Interviewer: An isoleucine on a strand of our target, the DUF4440 domain-containing protein from Granulicella, offers a greasy foothold to the second helix of a 72-residue minibinder.

The target is: MAVIAVLGVRGTVRAEGQAGSTAHEHKRTLHPKRAEREEVEALEHQWEKAMLAGDVATMDRLLSDDYLGVTITGDLLTKNQQLDRMRDRQLMMTKLQTTESRIKLIGHIAIVTSLAQISGQMDGKAVDGSFRYTRVYQRLSNGSWRITSFEATRVQPGYRLGQHPDSETGQE

The starting binder is: MVERLPPSDADFIAELFEDIIDIENEDDEDEVLDNLEKILDLIAKRFPDSPAAQRFVEKQERLIEEAKAERQ

Predicted structure:
Amino acid sequence: MAVIAVLGVRGTVRAEGQAGSTAHEHKRTLHPKRAEREEVEALEHQWEKAMLAGDVATMDRLLSDDYLGVTITGDLLTKNQQLDRMRDRQLMMTKLQTTESRIKLIGHIAIVTSLAQISGQMDGKAVDGSFRYTRVYQRLSNGSWRITSFEATRVQPGYRLGQHPDSETGQE
Amino acid sequence: MVERLPPSDADFIAELFEDIIDIENEDDEDEVLDNLEKILDLIAKRFPDSPAAQRFVEKQERLIEEAKAERQ
């Protein structure tokens, strides 16, 4: 009878049960910069964990082959130099806490800046303090992101001690 | 090898990255890419005898030029 056949043919009812139309629309919006920001944020966490753990294999996956880093002393480190230092315990972090992270996405590039509180060692020298970190990521043709560069600069002690960075502090 | 980026150049690079982060208008992608080029030019100038730095700069400049061409 048409009533039963109509109910069986009315995909509208199943479409309602599938709210899948709504889920389908959500899938179509998977492209927004929000999804890319979340992916880069996840990579930031992987980077932090790898540095704290001395995890060379993870760092090898995160860094592009042409990676260059600039240390707080201005030294250049290639990918292999960074991996070797991690492997040999000549680059170690025992504390790494990041705040005030900001992400700029443009085309295939992501730029992340953050305030980092760190403790550790590099080439036998202790490294402690507050730094501004910058990491640049590039999205490869396969859609995955790699870190192409890193820079760290020490934050001036007055910023941390004052803790009220109103422009009027006038300490400059 | 033992070449080092002077502190003034490191501060300049950090300022350029902060300028990039503060660019709010997506229509200003050329300004972002221009600032990235300034950073690369500085690295190439300070490390002229580093094959790794030269390869890095050449590769990144090519990618920036491709990104600019795609916007045209």
């Amino acid at each position: 009878m048409a009533v039963i056949a109509v109910l069986g043919v009315r995909g509208t009812v199943r479409a309602e049960g599938q709210a899948g139309s709504t889920a389908h629309e959500h899938k179509r919006t998977l492209h927004p910069k929000r999804a890319e920001r979340e992916e880069v944020e996840a990579l930031e966490h992987q980077w932090e964990k790898a540095m704290l753990a001395g995890d060379v294999a993870t760092m090898d996956r995160l860094l592009s082959d042409d990676y260059l880093g600039v240390t707080i002393t201005g030294d250049l480190l290639t990918k292999n130099q960074q991996l070797d230092r991690m492997r040999d315990r000549q680059l170690m972090m025992t504390k790494l806490q990041t705040t005030e992270s900001r992400i700029k996405l443009i085309g295939h590039i992501a730029i992340v800046t953050s305030l980092a509180q760190i403790s550790g060692q590099m080439d036998g020298k202790a490294v402690d303090g507050s730094f501004r970190y910058t990491r640049v990521y590039q999205r490869l043709s396969n859609g995955s992101w790699r870190i192409t560069s890193f820079e760290a600069t020490r934050v001036q002690p007055g910023y941390r001690l004052g803790q009220h960075p109103d422009s009027e502090t006038g300490q400059e | 090898m033992v070449e080092r980026l002077p502190p003034s150049d490191a501060d300049f690079i950090a300022e350029l990255f902060e300028d990039i982060i503060d660019i709010e208008n997506e229509d200003d992608e050329d300004e972002v890419l221009d600032n990235l080029e300034k950073i690369l030019d500085l690295i190439a100038k300070r490390f002229p005898d580093s094959p790794a730095a030269q390869r890095f700069v050449e590769k990144q400049e090519r990618l920036i030029e491709e990104a600019k061409a795609e916007r045209q």

What kind of evidence are we discussing?

Designer: Every structure and binding effect here is predicted, and none is measured. Each variant alters the working design, the best binder so far, and is compared with it.

Interviewer: In helix 1, binder F17 rests on target I111, T134 and V136, while binder loop residue F47 meets target L76. Is F17T with F47W likely to be stickier?

Designer: No, likely about unchanged, so neither is kept. The binder shifts, with T17 touching target R132 and hydrogen-bonding to target E151, and W47 still on target L76. The polar contact may offset lost packing.

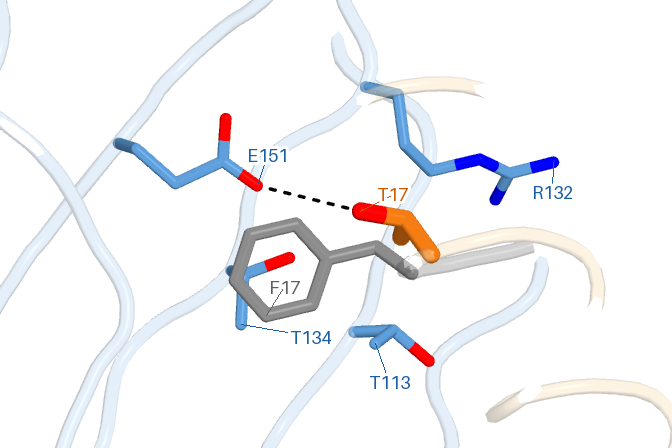
F17T near target T113, R132, T134 and E151, with the old binder laid onto the new pose (old side chain gray, new orange, target blue). Each close-up shows one of several predicted models, with close polar atoms joined by dashes; the text goes by what most predictions agree on, which may be fewer bonds.

Interviewer: Binder loop residue S50 grazes target L76. Would you keep S50N or drop it?

Designer: Keep it; predicted binding improves. N50 also only grazes that leucine, but binder V2 gains target D75 and L77, and binder E3 forms a backbone hydrogen bond with target L76. The benefit may be indirect, through a better-seated N-terminus.

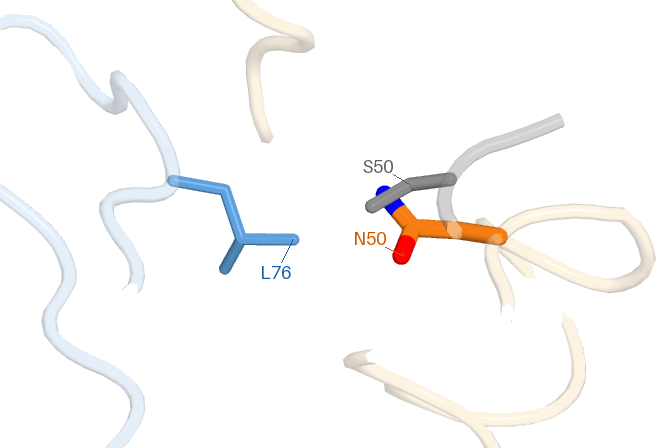
S50N beside target L76.

Interviewer: Hypothetically, would F17L, replacing the ring on target I111, T134 and V136, make binding worse or better?

Designer: Far worse, by prediction. L17 retains only target T134, and binder L5 and I20 lose packing too. Leucine perhaps gives up the ring's coverage without adding polar bonds.

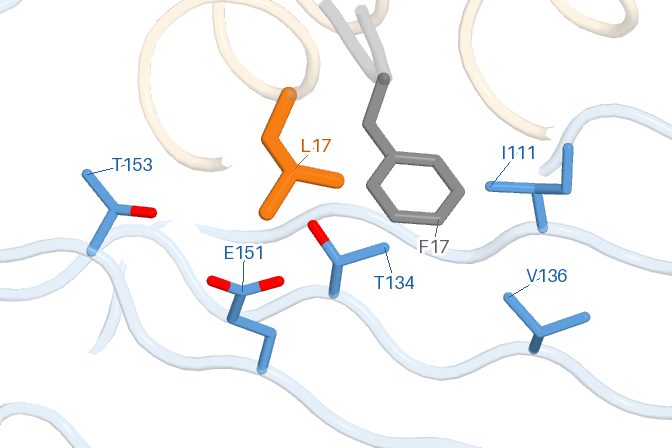
F17L among target I111, T134, V136, E151 and T153.

Interviewer: Binder loop residue E3 pairs its backbone with target L76. Does E3D compromise binding?

Designer: No, it is predicted to roughly match the working design, which stands. The bond survives, presumably because it needs no particular side chain.

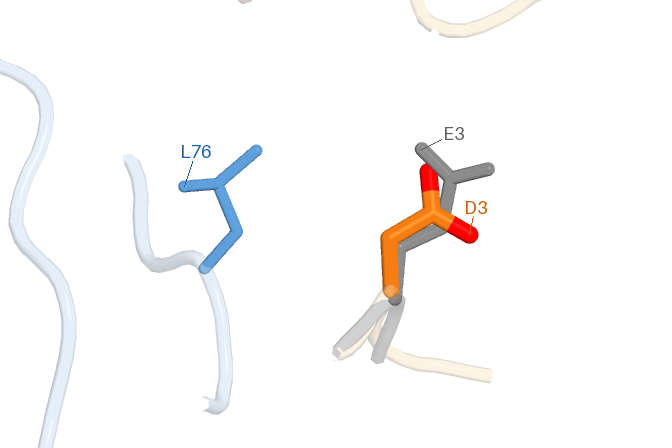
E3D beside target L76.

Interviewer: Characterise E3D combined with I21M. In helix 1, binder I21 touches target R102 and T113.

Designer: Favourable: modelled binding improves, and both carry forward. M21 keeps those contacts and its backbone bond to target R102, adding target I103, K104 and I111. Since E3D alone is neutral, methionine's flexible reach probably supplies the gain.

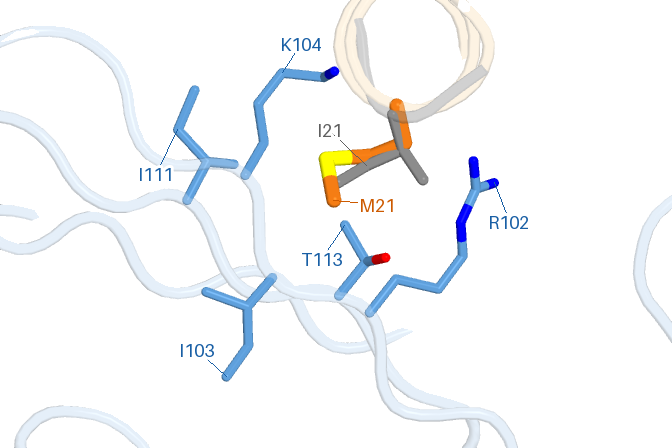
I21M among target R102, I103, K104, I111 and T113.

Interviewer: Binder loop residues E24 and N25 make no lasting target contact. Is E24I with N25D likely to be stickier?

Designer: No, likely less sticky. Neither replacement engages the target, but the binder moves and its E18 loses a salt bridge to target R132. Local contacts don't explain why.

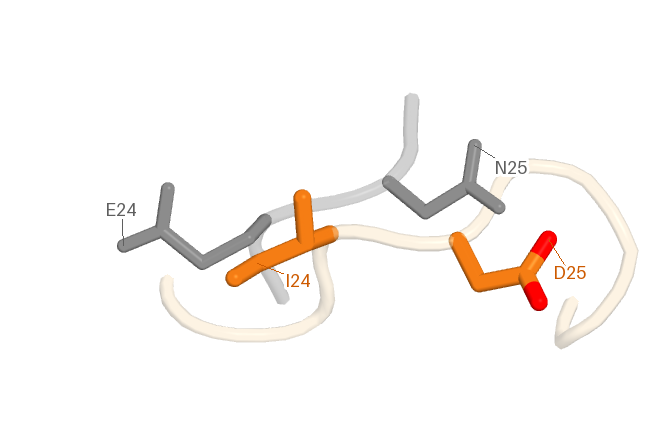
E24I and N25D, with no target residue close enough to draw.

Interviewer: Would you keep or drop F17N, which trades the ring on target I111, T134 and V136 for an amide?

Designer: Drop it; predicted binding suffers. N17 touches only target T134, apparently surrendering hydrophobic contact with no hydrogen bonds in return.

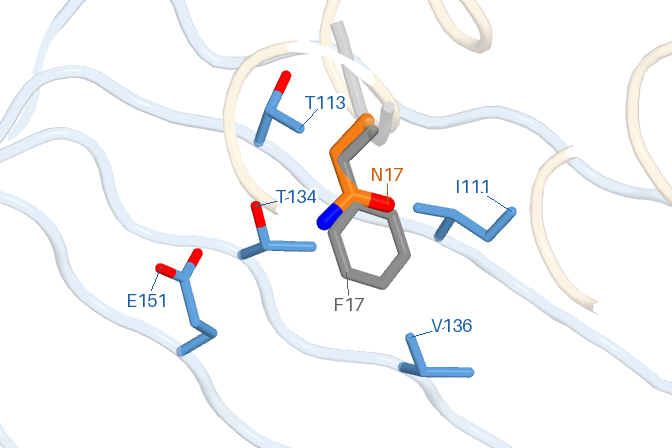
F17N among target I111, T113, T134, V136 and E151.

Interviewer: In the binder's N-terminal loop, V2 touches target D75 and L76, and L5 meets target V70 and G74. Binder E18 pairs with target R132, while Q60, in binder helix 3, brushes target D66 and T148. Would V2M, L5D, E18S and Q60K together bind worse or better?

Designer: Far worse, as modelled. Binder K60 gains a salt bridge to target D66 and hydrogen bonds to target Q138 and T148, but the other replacements disengage and the pose shifts. Binder D3 and R4 lose their bonds too, so releasing the N-terminus plausibly outweighs the gains.

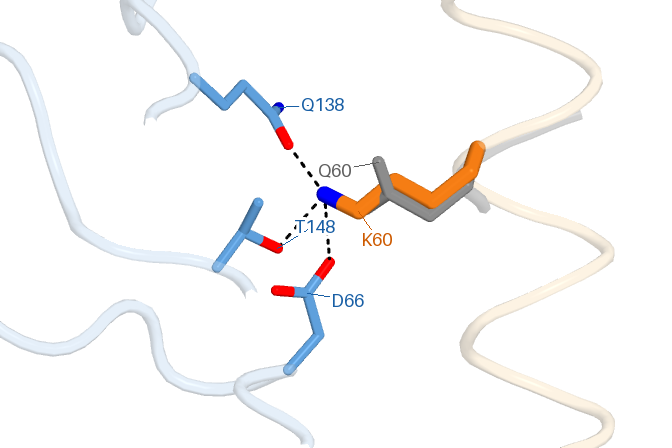
Q60K near target D66, Q138 and T148.

Interviewer: Binder R4 and K59 form salt bridges with target D75 and D66, respectively. Binder I13 touches target E151, and the backbone of binder I23 bonds to target K104. Do R4H, I13H, I23E and K59H compromise binding?

Designer: Yes, severely in the prediction, which cannot place the binder reliably. Mostly uncharged histidines would replace those salt bridges poorly, though no substitution can be singled out.

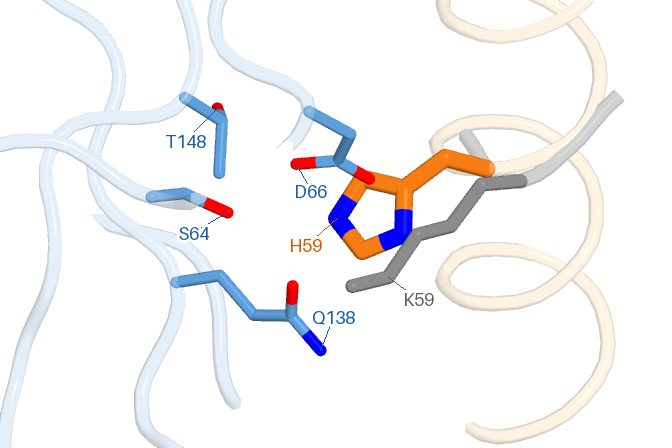
K59H near target S64, D66, Q138 and T148, with the variant laid onto the earlier pose.

Interviewer: Binder D11, in helix 1, skims target T153, and binder L63, in helix 3, lies against target Q138. Characterise D11S with L63Y.

Designer: Neutral: expected binding is essentially unaltered, so neither stays. S11 sits free and Y63 keeps target Q138, suggesting room for a larger side chain.

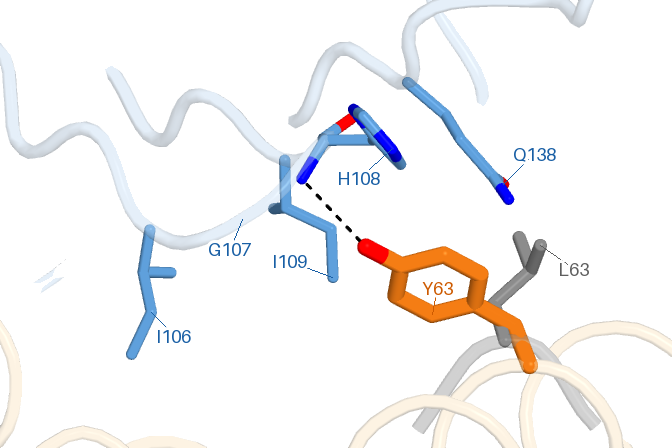
L63Y near target I106, G107, H108, I109 and Q138.

Interviewer: Binder D22, ending helix 1, forms a salt bridge with target R102. Binder A53, in helix 3, lightly contacts target L68 and L76. Is D22S with A53L likely to be stickier?

Designer: No, likely much less sticky. L53 settles against target L68, but the bridge disappears and binder L5 leaves target V70. Lost charge pairing, added bulk or both could be responsible.

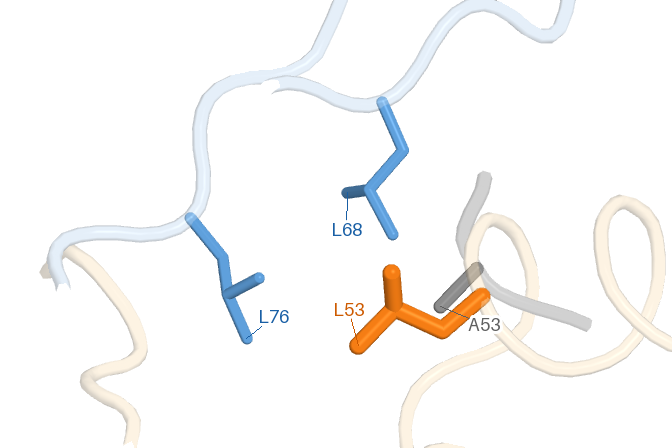
A53L beside target L68 and L76.

Interviewer: Binder A10 brushes target E151 and T153, F17 covers its hydrophobic patch, E18 pairs with target R132, and binder R71, in helix 3, has no stable partner. Would you keep or drop A10Q, F17N, E18R and R71L?

Designer: Keep them; predicted binding improves. Q10 hydrogen-bonds to the backbone of target T73. N17 bonds to target T134 and T153 and the backbones of target R132 and E151. R18 lies against target R132 and L161, and L71 reaches target I106. F17N alone is unfavourable, so its companions may seat helix 1 where the amide can find partners.

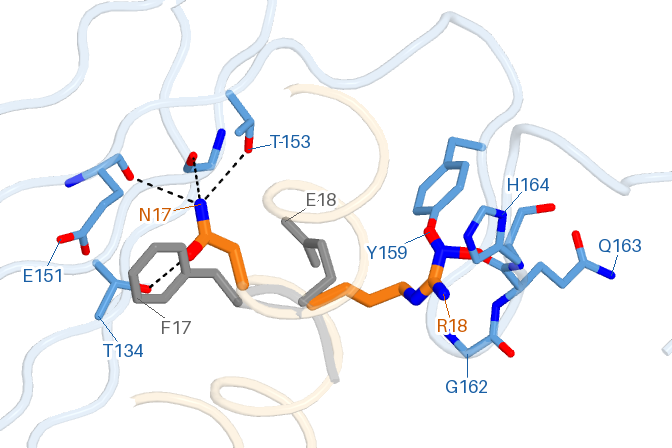
F17N and E18R near target R132, T134, E151, T153 and Y159, with the old binder laid onto the new pose.

Interviewer: Hypothetically, would N17W, replacing that hydrogen-bonded amide, make binding worse or better?

Designer: Worse, by prediction. W17 covers target I111, T134 and V136 and bonds to target E151, but the binder shifts and its Q10 loses the bond to target T73. The packing seems not to repay the lost network.

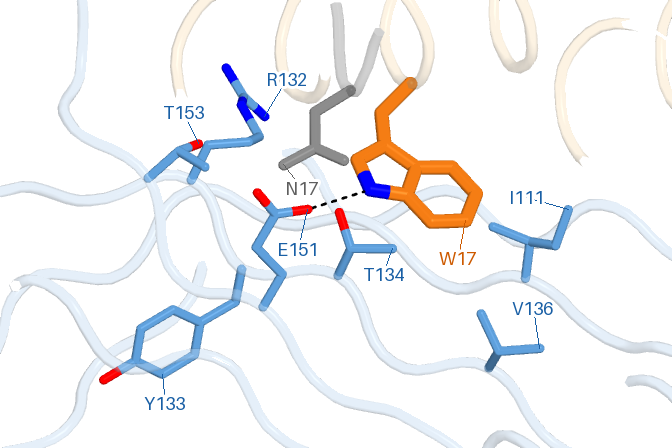
N17W among target I111, R132, T134, V136, E151 and T153.

Interviewer: Binder E15 has no regular contact, and binder I23 bonds to target K104. Binder L63 touches target I109 and Q138, while binder A67 touches target I106 and I109. Do E15M, I23T, L63H and A67I compromise binding?

Designer: Yes, the computed loss is large. T23 keeps the backbone bond, H63 bonds to target Q138 but leaves target I109, and I67 trades target I106 for H108. Binder Q10 and N17 lose bonds to the target backbone, so changes in helix 3 may unsettle helix 1, though none is isolated.

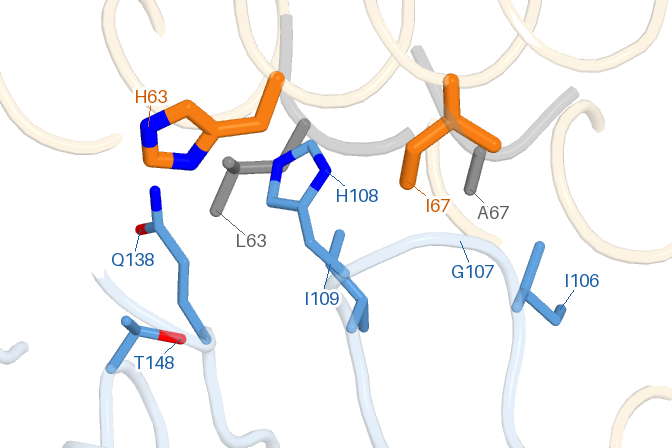
A67I and L63H near target I106, H108, I109 and Q138.

Interviewer: Characterise L63A alone, shortening the leucine against target I109 and Q138.

Designer: Unfavourable: modelled binding suffers. A63 makes a backbone bond to target H108 but loses that packing, and binder N17 sheds much of its network. Bulk here probably helps brace the wider interface.

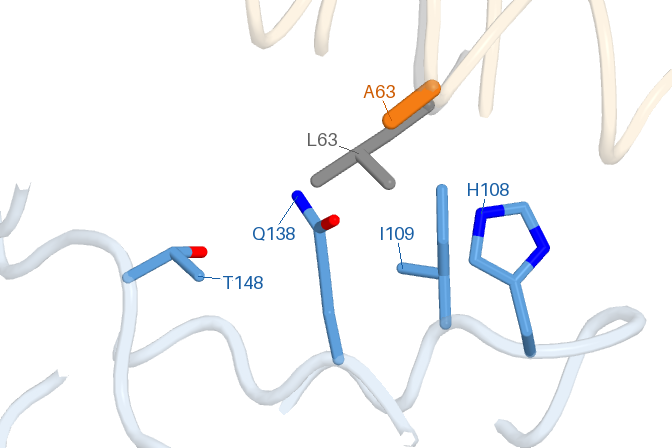
L63A near target H108, I109, Q138 and T148.

Interviewer: Binder R4 pairs with target D75, and binder M21 now spans target E100, R102, T113, S114 and R132. Is R4D with M21Q likely to be stickier?

Designer: No, likely less sticky. D4 disengages, Q21 retains only target R132, and the shifted binder loses its N-terminal backbone bonds. Repulsion from target D75 and reduced packing may both contribute.

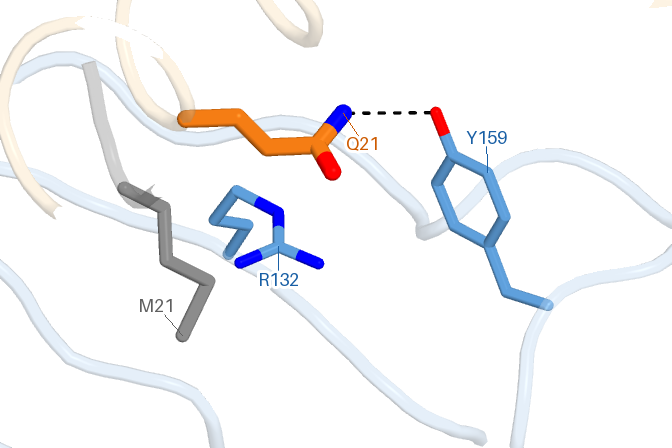
M21Q near target R132 and Y159, with the old binder laid onto the new pose.

Interviewer: Which design comes out best?

Designer: The one carrying E3D, A10Q, F17N, E18R, I21M, S50N and R71L, predicted to bind far better than the start, with a confidently modelled interface.

Its sequence is: MVDRLPPSDQDFIAELNRDIMDIENEDDEDEVLDNLEKILDLIAKRFPDNPAAQRFVEKQERLIEEAKAELQ

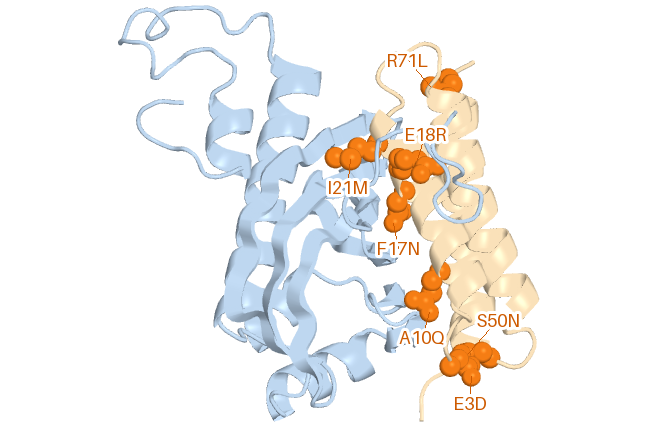
The final complex, with the target pale blue, the binder pale orange and side chains changed from the start as orange spheres.

Interviewer: What does this target want from a binder?

Designer: The predictions favour an N-terminal backbone paired with target G74 and L76, with a positive binder residue 4 facing target D75 and a hydrophobic residue 5. In helix 1, they favour a flexible, nonpolar methionine at 21, and asparagine at 17 when accompanied by binder Q10, R18 and L71. In helix 3, they favour lysine at 59 opposite target D66, a bulky side chain at 63, and hydrophobic cover for target I106 and I109.

They disfavour leucine or tryptophan at binder position 17, alanine at 63, and the combinations that put acids at 4 or 5 or pair serine at 22 with leucine at 53. A new local contact seems worth little if it loosens the interface elsewhere.